# Pairing a minibinder with the strands of an Akkermansia thioesterase

The surface covered by this 64-residue minibinder consists of two exposed strand edges and a largely hydrophobic helix, bordered by loops. It belongs to an acyl-[acyl-carrier-protein] thioesterase from Akkermansia.

Target sequence: MKHLEAAGTFSTQASVRSYESGPDGLMKPETVLHWLQEIAEAHASTLGFGYDFVMSRGLAWVEVRLDMAIRRRPAWKETVELRTCTAQASPLQARRNLEVRDAEGNGIIEASCLWAVIDIRRRRPVPLNKYITQFPEVPCDEIVSAVRLDMKNLQPEIREWTAERRDMDFNRHINNAAYLVWALESLP

Starting binder: GDTIRIRLRIELPDGNIDDMLPEFLLDDDGNLLLRIFIRITNPEGQPIDIVINIKFDKDHIIIR

Folding the sequences together gives this model.
């Protein structure tokens, strides 16, 4: 049963599976991205602008910004509540907020992201209102802002990597979750 | 806090190269601040840029 609390919000429950858990027994960070992508698709589909809608028109949703706070990663077999909302943020971008709540209602993971619709053939964003006539009118203000980094103090160390075919999907060369895995593996 | 910055050049099976720039900072409380900038290019020269920012509380940073 899909659980819609209002037209612009969506919630569901999920439990951390064994292959979604790391050696520490906690949900892998890339699984968080997979869960966010899945609930975003489920919600957008109920609103009429999910994957099938955009792909049939030669379009794809692309997540162009993600800000996320991971306060706690849930453990294997832990059941959590996923909550999401969406709203138009600009002519070209939709905002989506995501929250993971534990059984006591504590927000353990929070995210705010921006999505664009890309014309696949032209590889250009399209105005949202050309294809999506209504976004929900519920509040969906940013709940996580950019993590501040003093970028001028950063000195890059260059490494080379070869992507494997299992890291790729049908609509994109590389899944964004794979980039996260590689970033984390580059830590000392 | 400490800052770690590593640039990855990723060769795809079809020979294309994507750039990824993960940047890390450990704050004074031990939390990990991660920013990932990704540039995806194609033969037509119209890149798609993606920015991912994640904060991990110190007790929930991944151990490799």
């Amino acid at each position: 049963m899909k659980h819609l609390e209002a037209a612009g919000t969506f919630s569901t429950q999920a439990s951390v599976r064994s292959y979604e858990s790391g050696p520490d027994g906690l949900m892998k960070p890339e699984t968080v991205l997979h869960w966010l992508q899945e609930i975003a698709e489920a919600h957008a589909s109920t609103l009429g602008f999910g994957y099938d809608f955009v792909m049939s028109r030669g379009l794809a949703w692309v997540e162009v910004r993600l800000d996320m706070a991971i306060r706690r990663r849930p453990a294997w077999k832990e059941t959590v509540e996923l909550r999401t909302c969406t709203a138009q943020a600009s002519p070209l971008q939709a905002r989506r907020n995501l929250e993971v709540r534990d059984a006591e209602g504590n927000g353990i993971i929070e995210a705010s992201c921006l999505w664009a619709v890309i014309d696949i053939r032209r590889r250009r964003p399209v105005p949202l209102n050309k294809y999506i006539t209504q976004f929900p009118e519920v509040p969906c203000d940013e709940i996580v802002s950019a993590v501040r980094l003093d970028m001028k103090n950063l000195q890059p160390e260059i490494r080379e990597w070869t992507a494997e075919r299992r890291d790729m999907d049908f609509n994109r060369h590389i899944n964004n979750a794979a980039y996260l895995v590689w970033a984390l593996e580059s830590l000392p | 806090g400490d800052t770690i910055r590593i640039r990855l050049r990723i060769e795809l099976p079809d020979g294309n190269i994507d750039d990824m720039l993960p940047e890390f900072l450990l704050d004074d409380d031990g939390n990990l601040l991660l920013r990932i900038f990704i540039r995806i290019t194609n033969p037509e020269g119209q890149p798609i840029d993606i920015v991912i920012n994640i904060k991990f509380d110190k007790d929930h940073i991944i151990i490799r």

None of these binders has been made or tested, so all structures and binding effects are predictions. Each variant is built from and compared with the parent, the best design so far, and only improvements carry forward.

## Along the paired strands

Binder Phe56 rests against target Pro29 and Ile70. True or false: glutamate in place of Phe56 is predicted to outperform the parent? False, it does far worse. No reliable bound arrangement emerges, probably because burying a charge in this hydrophobic patch is costly.

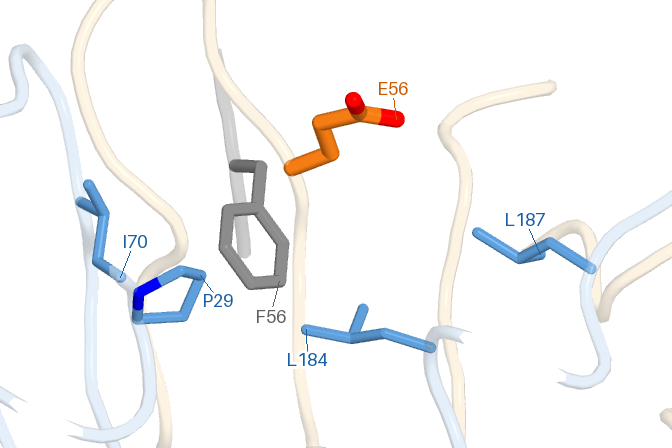
Glutamate (orange) in place of Phe56 (gray), overlaid on the parent's pose near target Pro29, Ile70 and Leu184 (blue). The close-ups each come from a single predicted structure, whose polar contacts are dashed; the discussion ignores those that don't recur across predictions.

Say we put leucine in place of Ile52, which touches target Leu66. Gain, loss or no real change in predicted binding? No real change. Leucine keeps that contact and reaches target Asn176, suggesting that either shape fits.

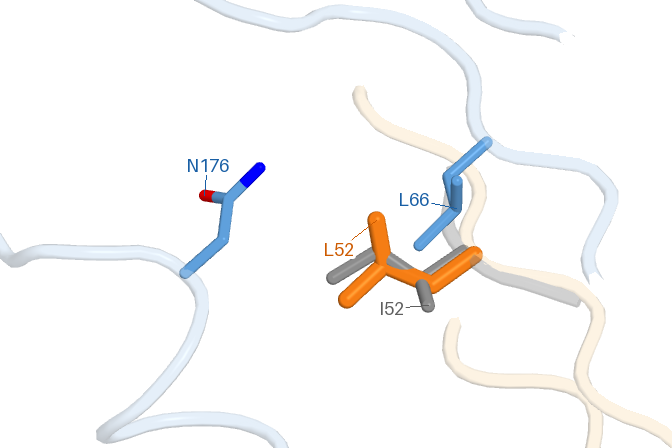
Leucine in place of Ile52, beside target Leu66 and Asn176.

Binder Arg9 pairs its backbone with target Trp161, Phe24 touches target Ala183 and Leu187, and Ile50 meets target Val64. With glutamate, isoleucine and arginine in their respective places, is modelled binding tighter or looser? Looser, with no dependable pose. Arginine may suit the valine contact poorly, but no substitution is isolated.

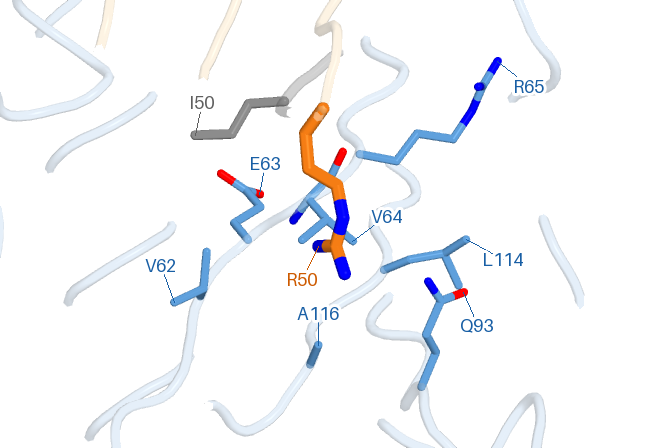
Arginine in place of Ile50, overlaid on the parent's pose near target Val64 and Arg65.

Binder Asp49 only grazes target Val64. Does arginine in its place hurt predicted binding? Yes, severely. The binder can no longer be placed with confidence, which so faint a contact does not explain.

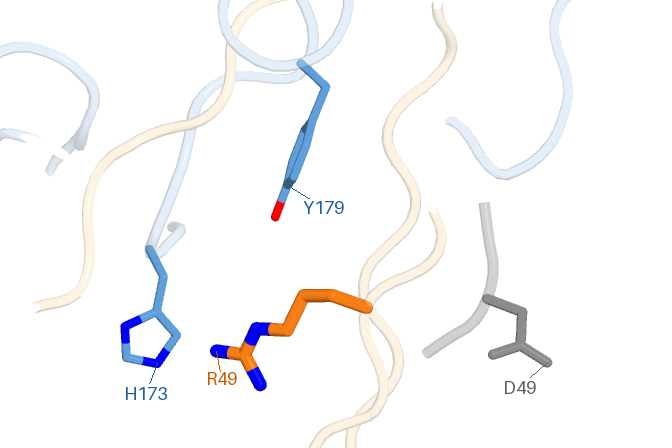
Arginine in place of Asp49, overlaid on the parent's pose with target His173 and Tyr179.

Binder Ile38 touches target Tyr179, Glu44 has no steady partner, and Lys55 pairs its backbone with target Met68 and Ile70. True or false: methionine, serine and arginine in their respective places improve predicted binding? False, it is a tie. Methionine keeps the tyrosine contact and serine brushes target Arg124. Arginine sits near the like charge of target Arg71 but preserves the backbone bonds, which may matter more.

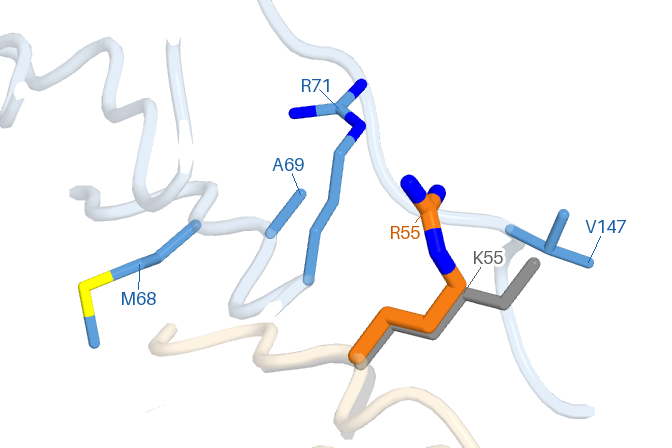
Arginine in place of Lys55, near target Met68 and Arg71.

## Around Met151 and the strand edges

Suppose we put threonine in place of Glu23, which barely reaches target Met151. Is a gain, a loss or no change expected? A large gain, and this becomes the parent. Threonine touches the methionine just as lightly. Elsewhere, binder Gln46 meets target Arg123 and binder Ile10 leaves target Tyr179, but these contacts do not explain such an improvement.

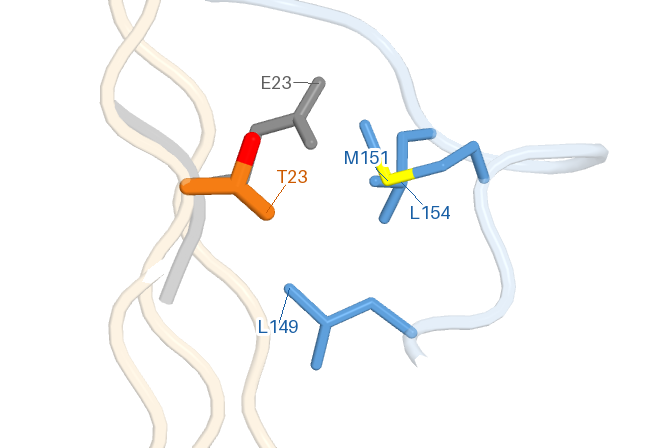
Threonine in place of Glu23, near target Leu149, Met151 and Leu154.

Binder Glu11 and Phe37 lack steady target contacts, while Ile62 touches target Pro29. With histidine, aspartate and proline in their respective places, is predicted binding tighter or looser? Tighter, and all three carry forward.

Binder His11 hydrogen-bonds to target Glu160 and pairs its backbone with Trp161 and Ala163, while binder Arg9 gains a salt bridge to the same glutamate. Binder Pro62 adds target Leu184, and Asp37 stays unengaged. Removing an acid near target Glu160 plausibly helps, though the credit cannot be divided.

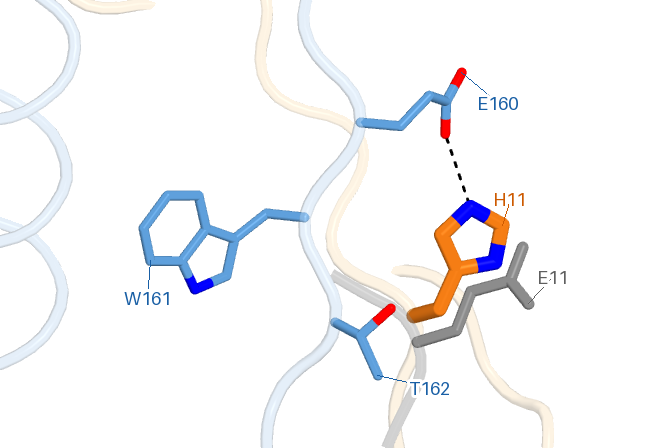
Histidine in place of Glu11, beside target Glu160, Trp161 and Thr162.

Binder Arg7 pairs with target Glu157 and Arg159, Leu34 skims target Leu180 and Leu184, and Ile52 touches target Leu66 and Asn176. Does lysine in place of all three hurt computed binding? Yes, badly, and no convincing pose remains. Charge at position 52, which tolerates leucine, is one suspect among the three.

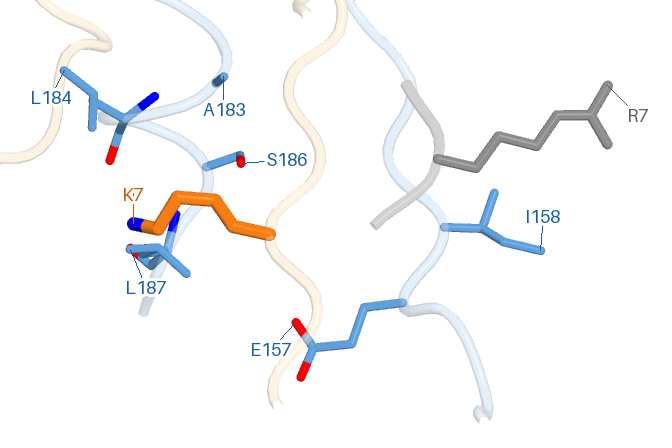
Lysine in place of Arg7, overlaid on the parent's pose near target Glu157 and Ile158.

Binder Asn53 pairs with target Leu66 and Met68, hydrogen-bonds to Asp67 and touches Ala146. True or false: threonine in its place is predicted to beat the parent? True, and it is kept. Threonine retains those bonds, nestles against target Val147 and hydrogen-bonds to its backbone. This link, along with threonine's preference for strands, may explain the gain.

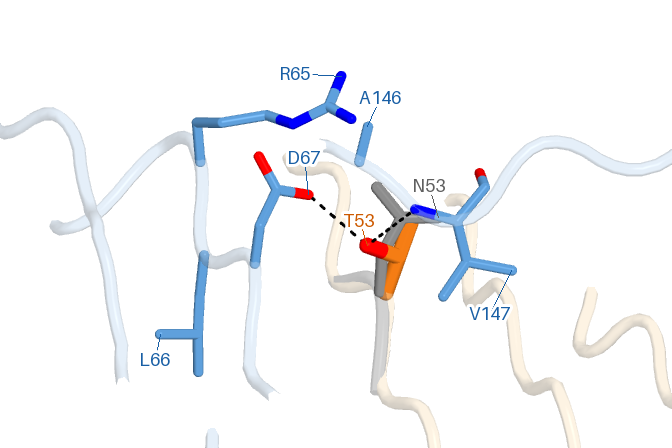
Threonine in place of Asn53, near target Asp67 and Val147.

Binder Val51 pairs with target Val64 and Leu66 and leans on Arg65. Say isoleucine takes its place: gain, loss or no change in modelled binding? No real change. The same contacts persist, so the extra carbon seems to add little.

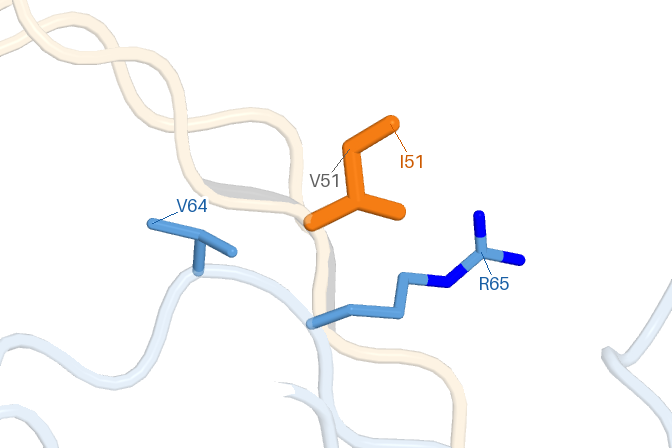
Isoleucine in place of Val51, beside target Val64 and Arg65.

## The patch around target Pro29

Binder Ile63 lies against target Pro23 and Asp24. Would phenylalanine in its place tighten or loosen predicted binding? Neither. The ring keeps only the proline contact, suggesting an undemanding loop position.

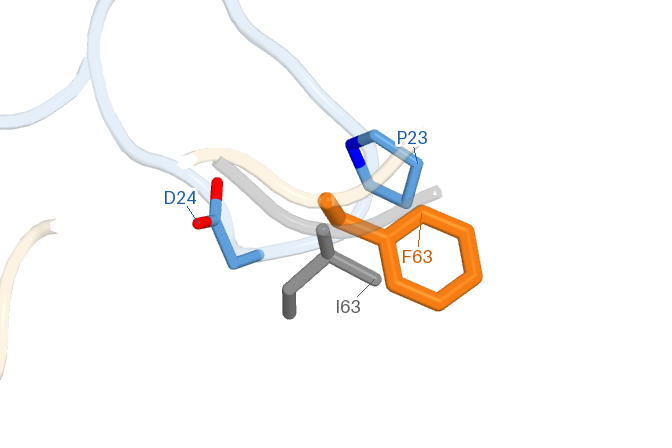
Phenylalanine in place of Ile63, beside target Pro23 and Asp24.

Binder Phe56 now touches target Pro29, Ile70 and Leu184. Is arginine in its place expected to hurt binding? Yes, greatly. Of those partners it keeps only Ile70, and neighboring binder residues lose hydrogen bonds to target Arg73. Lost hydrophobic packing and repulsion from that nearby arginine are the likely causes.

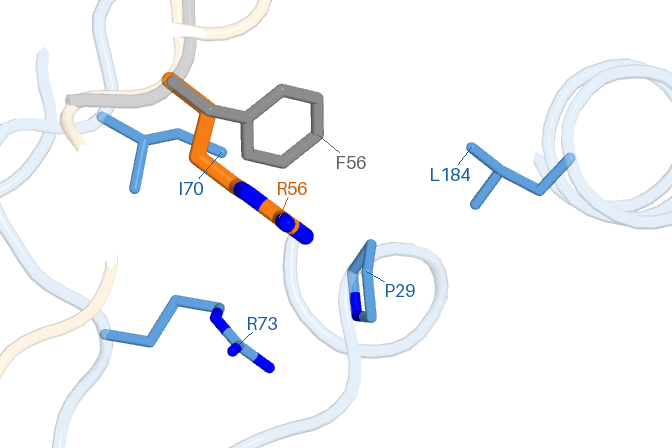
Arginine in place of Phe56, near target Pro29, Ile70 and Arg73.

True or false: methionine in place of Phe56, on that same patch, outperforms the parent in predicted binding? False, the two tie. Methionine reaches all three target partners, so the site appears to need hydrophobic bulk but not necessarily a ring.

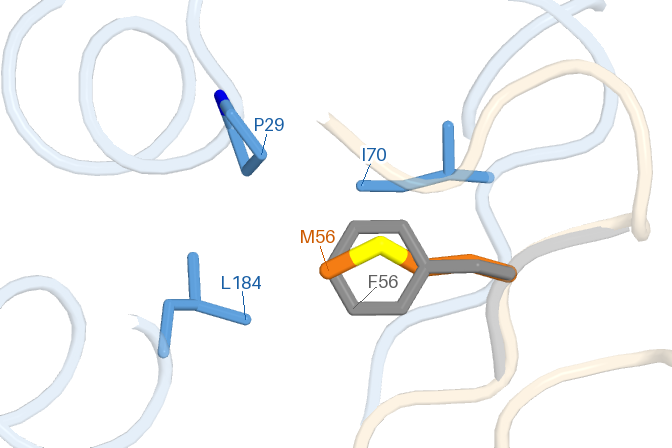
Methionine in place of Phe56, near target Pro29, Ile70 and Leu184.

Binder Leu25 touches target Leu149, while Leu34 lightly brushes that residue, Val147, Leu180 and Leu184. Suppose we combine phenylalanine in place of Leu25, glutamate in place of Leu34 and proline in place of Phe56. Predicted gain, loss or no change? A large loss, with no trustworthy pose. Proline may distort the strand and glutamate may bury a charge, but their effects are not separated.

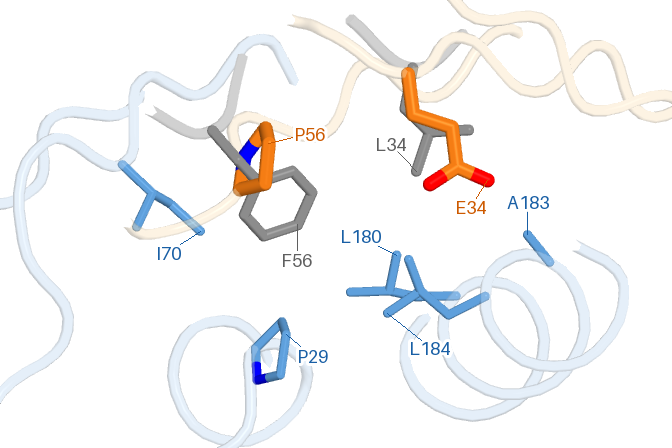
Proline in place of Phe56 and glutamate in place of Leu34, overlaid on the parent's pose near target Pro29, Ile70 and Leu180.

## Charged side chains and the helix face

Binder His11 hydrogen-bonds to target Glu160. With aspartate in its place, is computed binding tighter or looser? Looser. Backbone pairing survives, but two acids now sit close together and binder Arg9 loses its salt bridge. Repulsion would also fit the earlier gain when binder Glu11 is replaced.

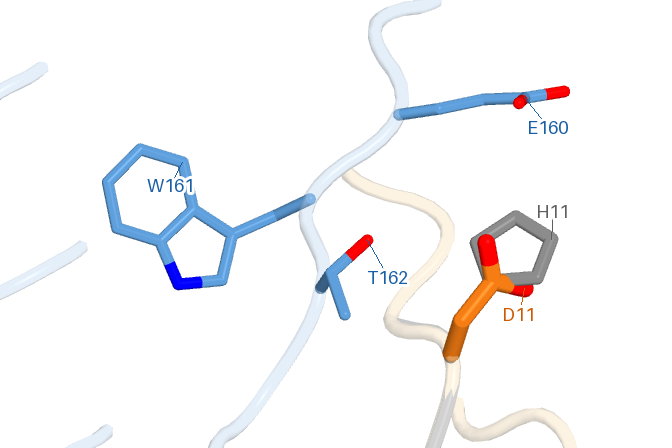
Aspartate in place of His11, beside target Glu160 and Thr162.

Binder Thr53 hydrogen-bonds to target Asp67 and Val147. Does arginine in its place hurt predicted binding? Yes, it does. Arginine forms a salt bridge with target Asp67, but loses Val147 and approaches the positive Arg65, which apparently outweighs the new bond.

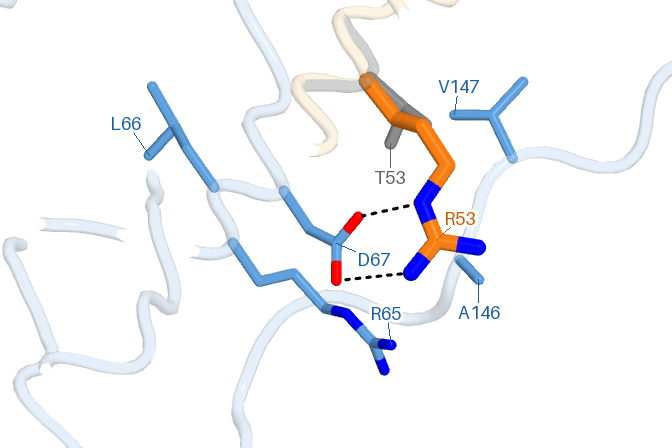
Arginine in place of Thr53, near target Arg65, Asp67 and Val147.

Binder Glu44 just brushes target Arg124. True or false: aspartate in its place is expected to bind better? False, they come out level. The shorter acid has no steady target contact, and there is probably little to lose here.

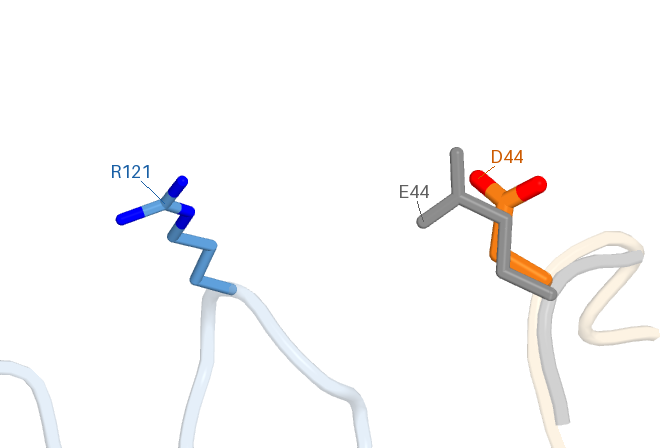
Aspartate in place of Glu44, with target Arg121.

Binder Ile10 touches target Trp161, Tyr179 and Trp182, Ile38 shares that tyrosine, and Lys55 pairs with target Met68 and Ile70. Say phenylalanine, valine and glutamate take their respective places: predicted gain, loss or no change? A large loss. The binder shifts, leaving phenylalanine on target Trp182 alone, valine on target Met68 and glutamate unpaired. Disturbed packing against the helix may be responsible, though no single substitution can be blamed.

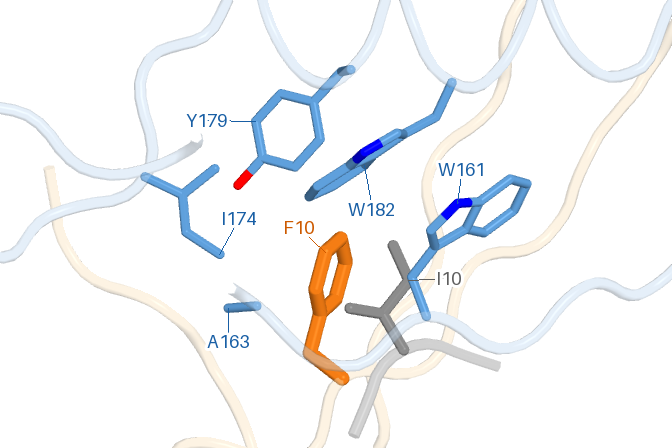
Phenylalanine in place of Ile10, near target Trp161, Tyr179 and Trp182.

## The whole interface

The best design, predicted to bind far better than the start, carries histidine in place of Glu11, threonine in place of both Glu23 and Asn53, aspartate in place of Phe37 and proline in place of Ile62.

Final binder: GDTIRIRLRIHLPDGNIDDMLPTFLLDDDGNLLLRIDIRITNPEGQPIDIVITIKFDKDHIPIR

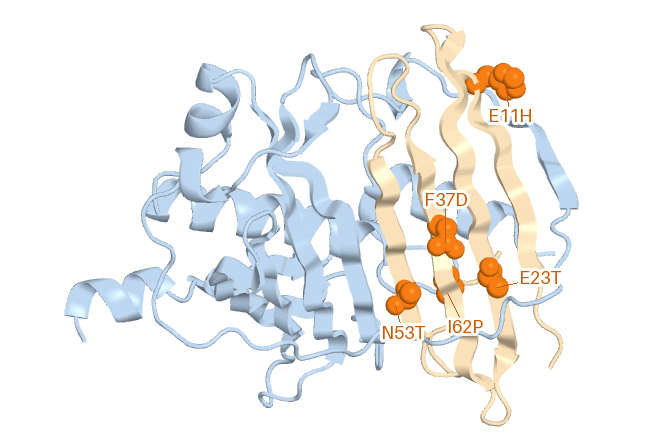
The final complex, with the target pale blue, the binder pale orange and the substituted side chains as orange spheres.

The predictions favor a binder that pairs with both strand edges: binder residues 5 to 11 along target Glu157 to Ala163, and 51 to 57 along target Val64 to Ile70. Hydrophobic side chains at binder positions 10, 20, 24, 36, 38, 52 and 54 cover the helix, and position 56 needs a large nonpolar residue such as phenylalanine or methionine.

Among the binder's polar positions, they favor threonine at 53, histidine over an acid at 11 and, for unclear reasons, threonine at 23. They argue against charge at 56 and arginine at 49 or 53. Less certainly, since the evidence comes from combined substitutions, they also discourage charge at 34, 50 and 52.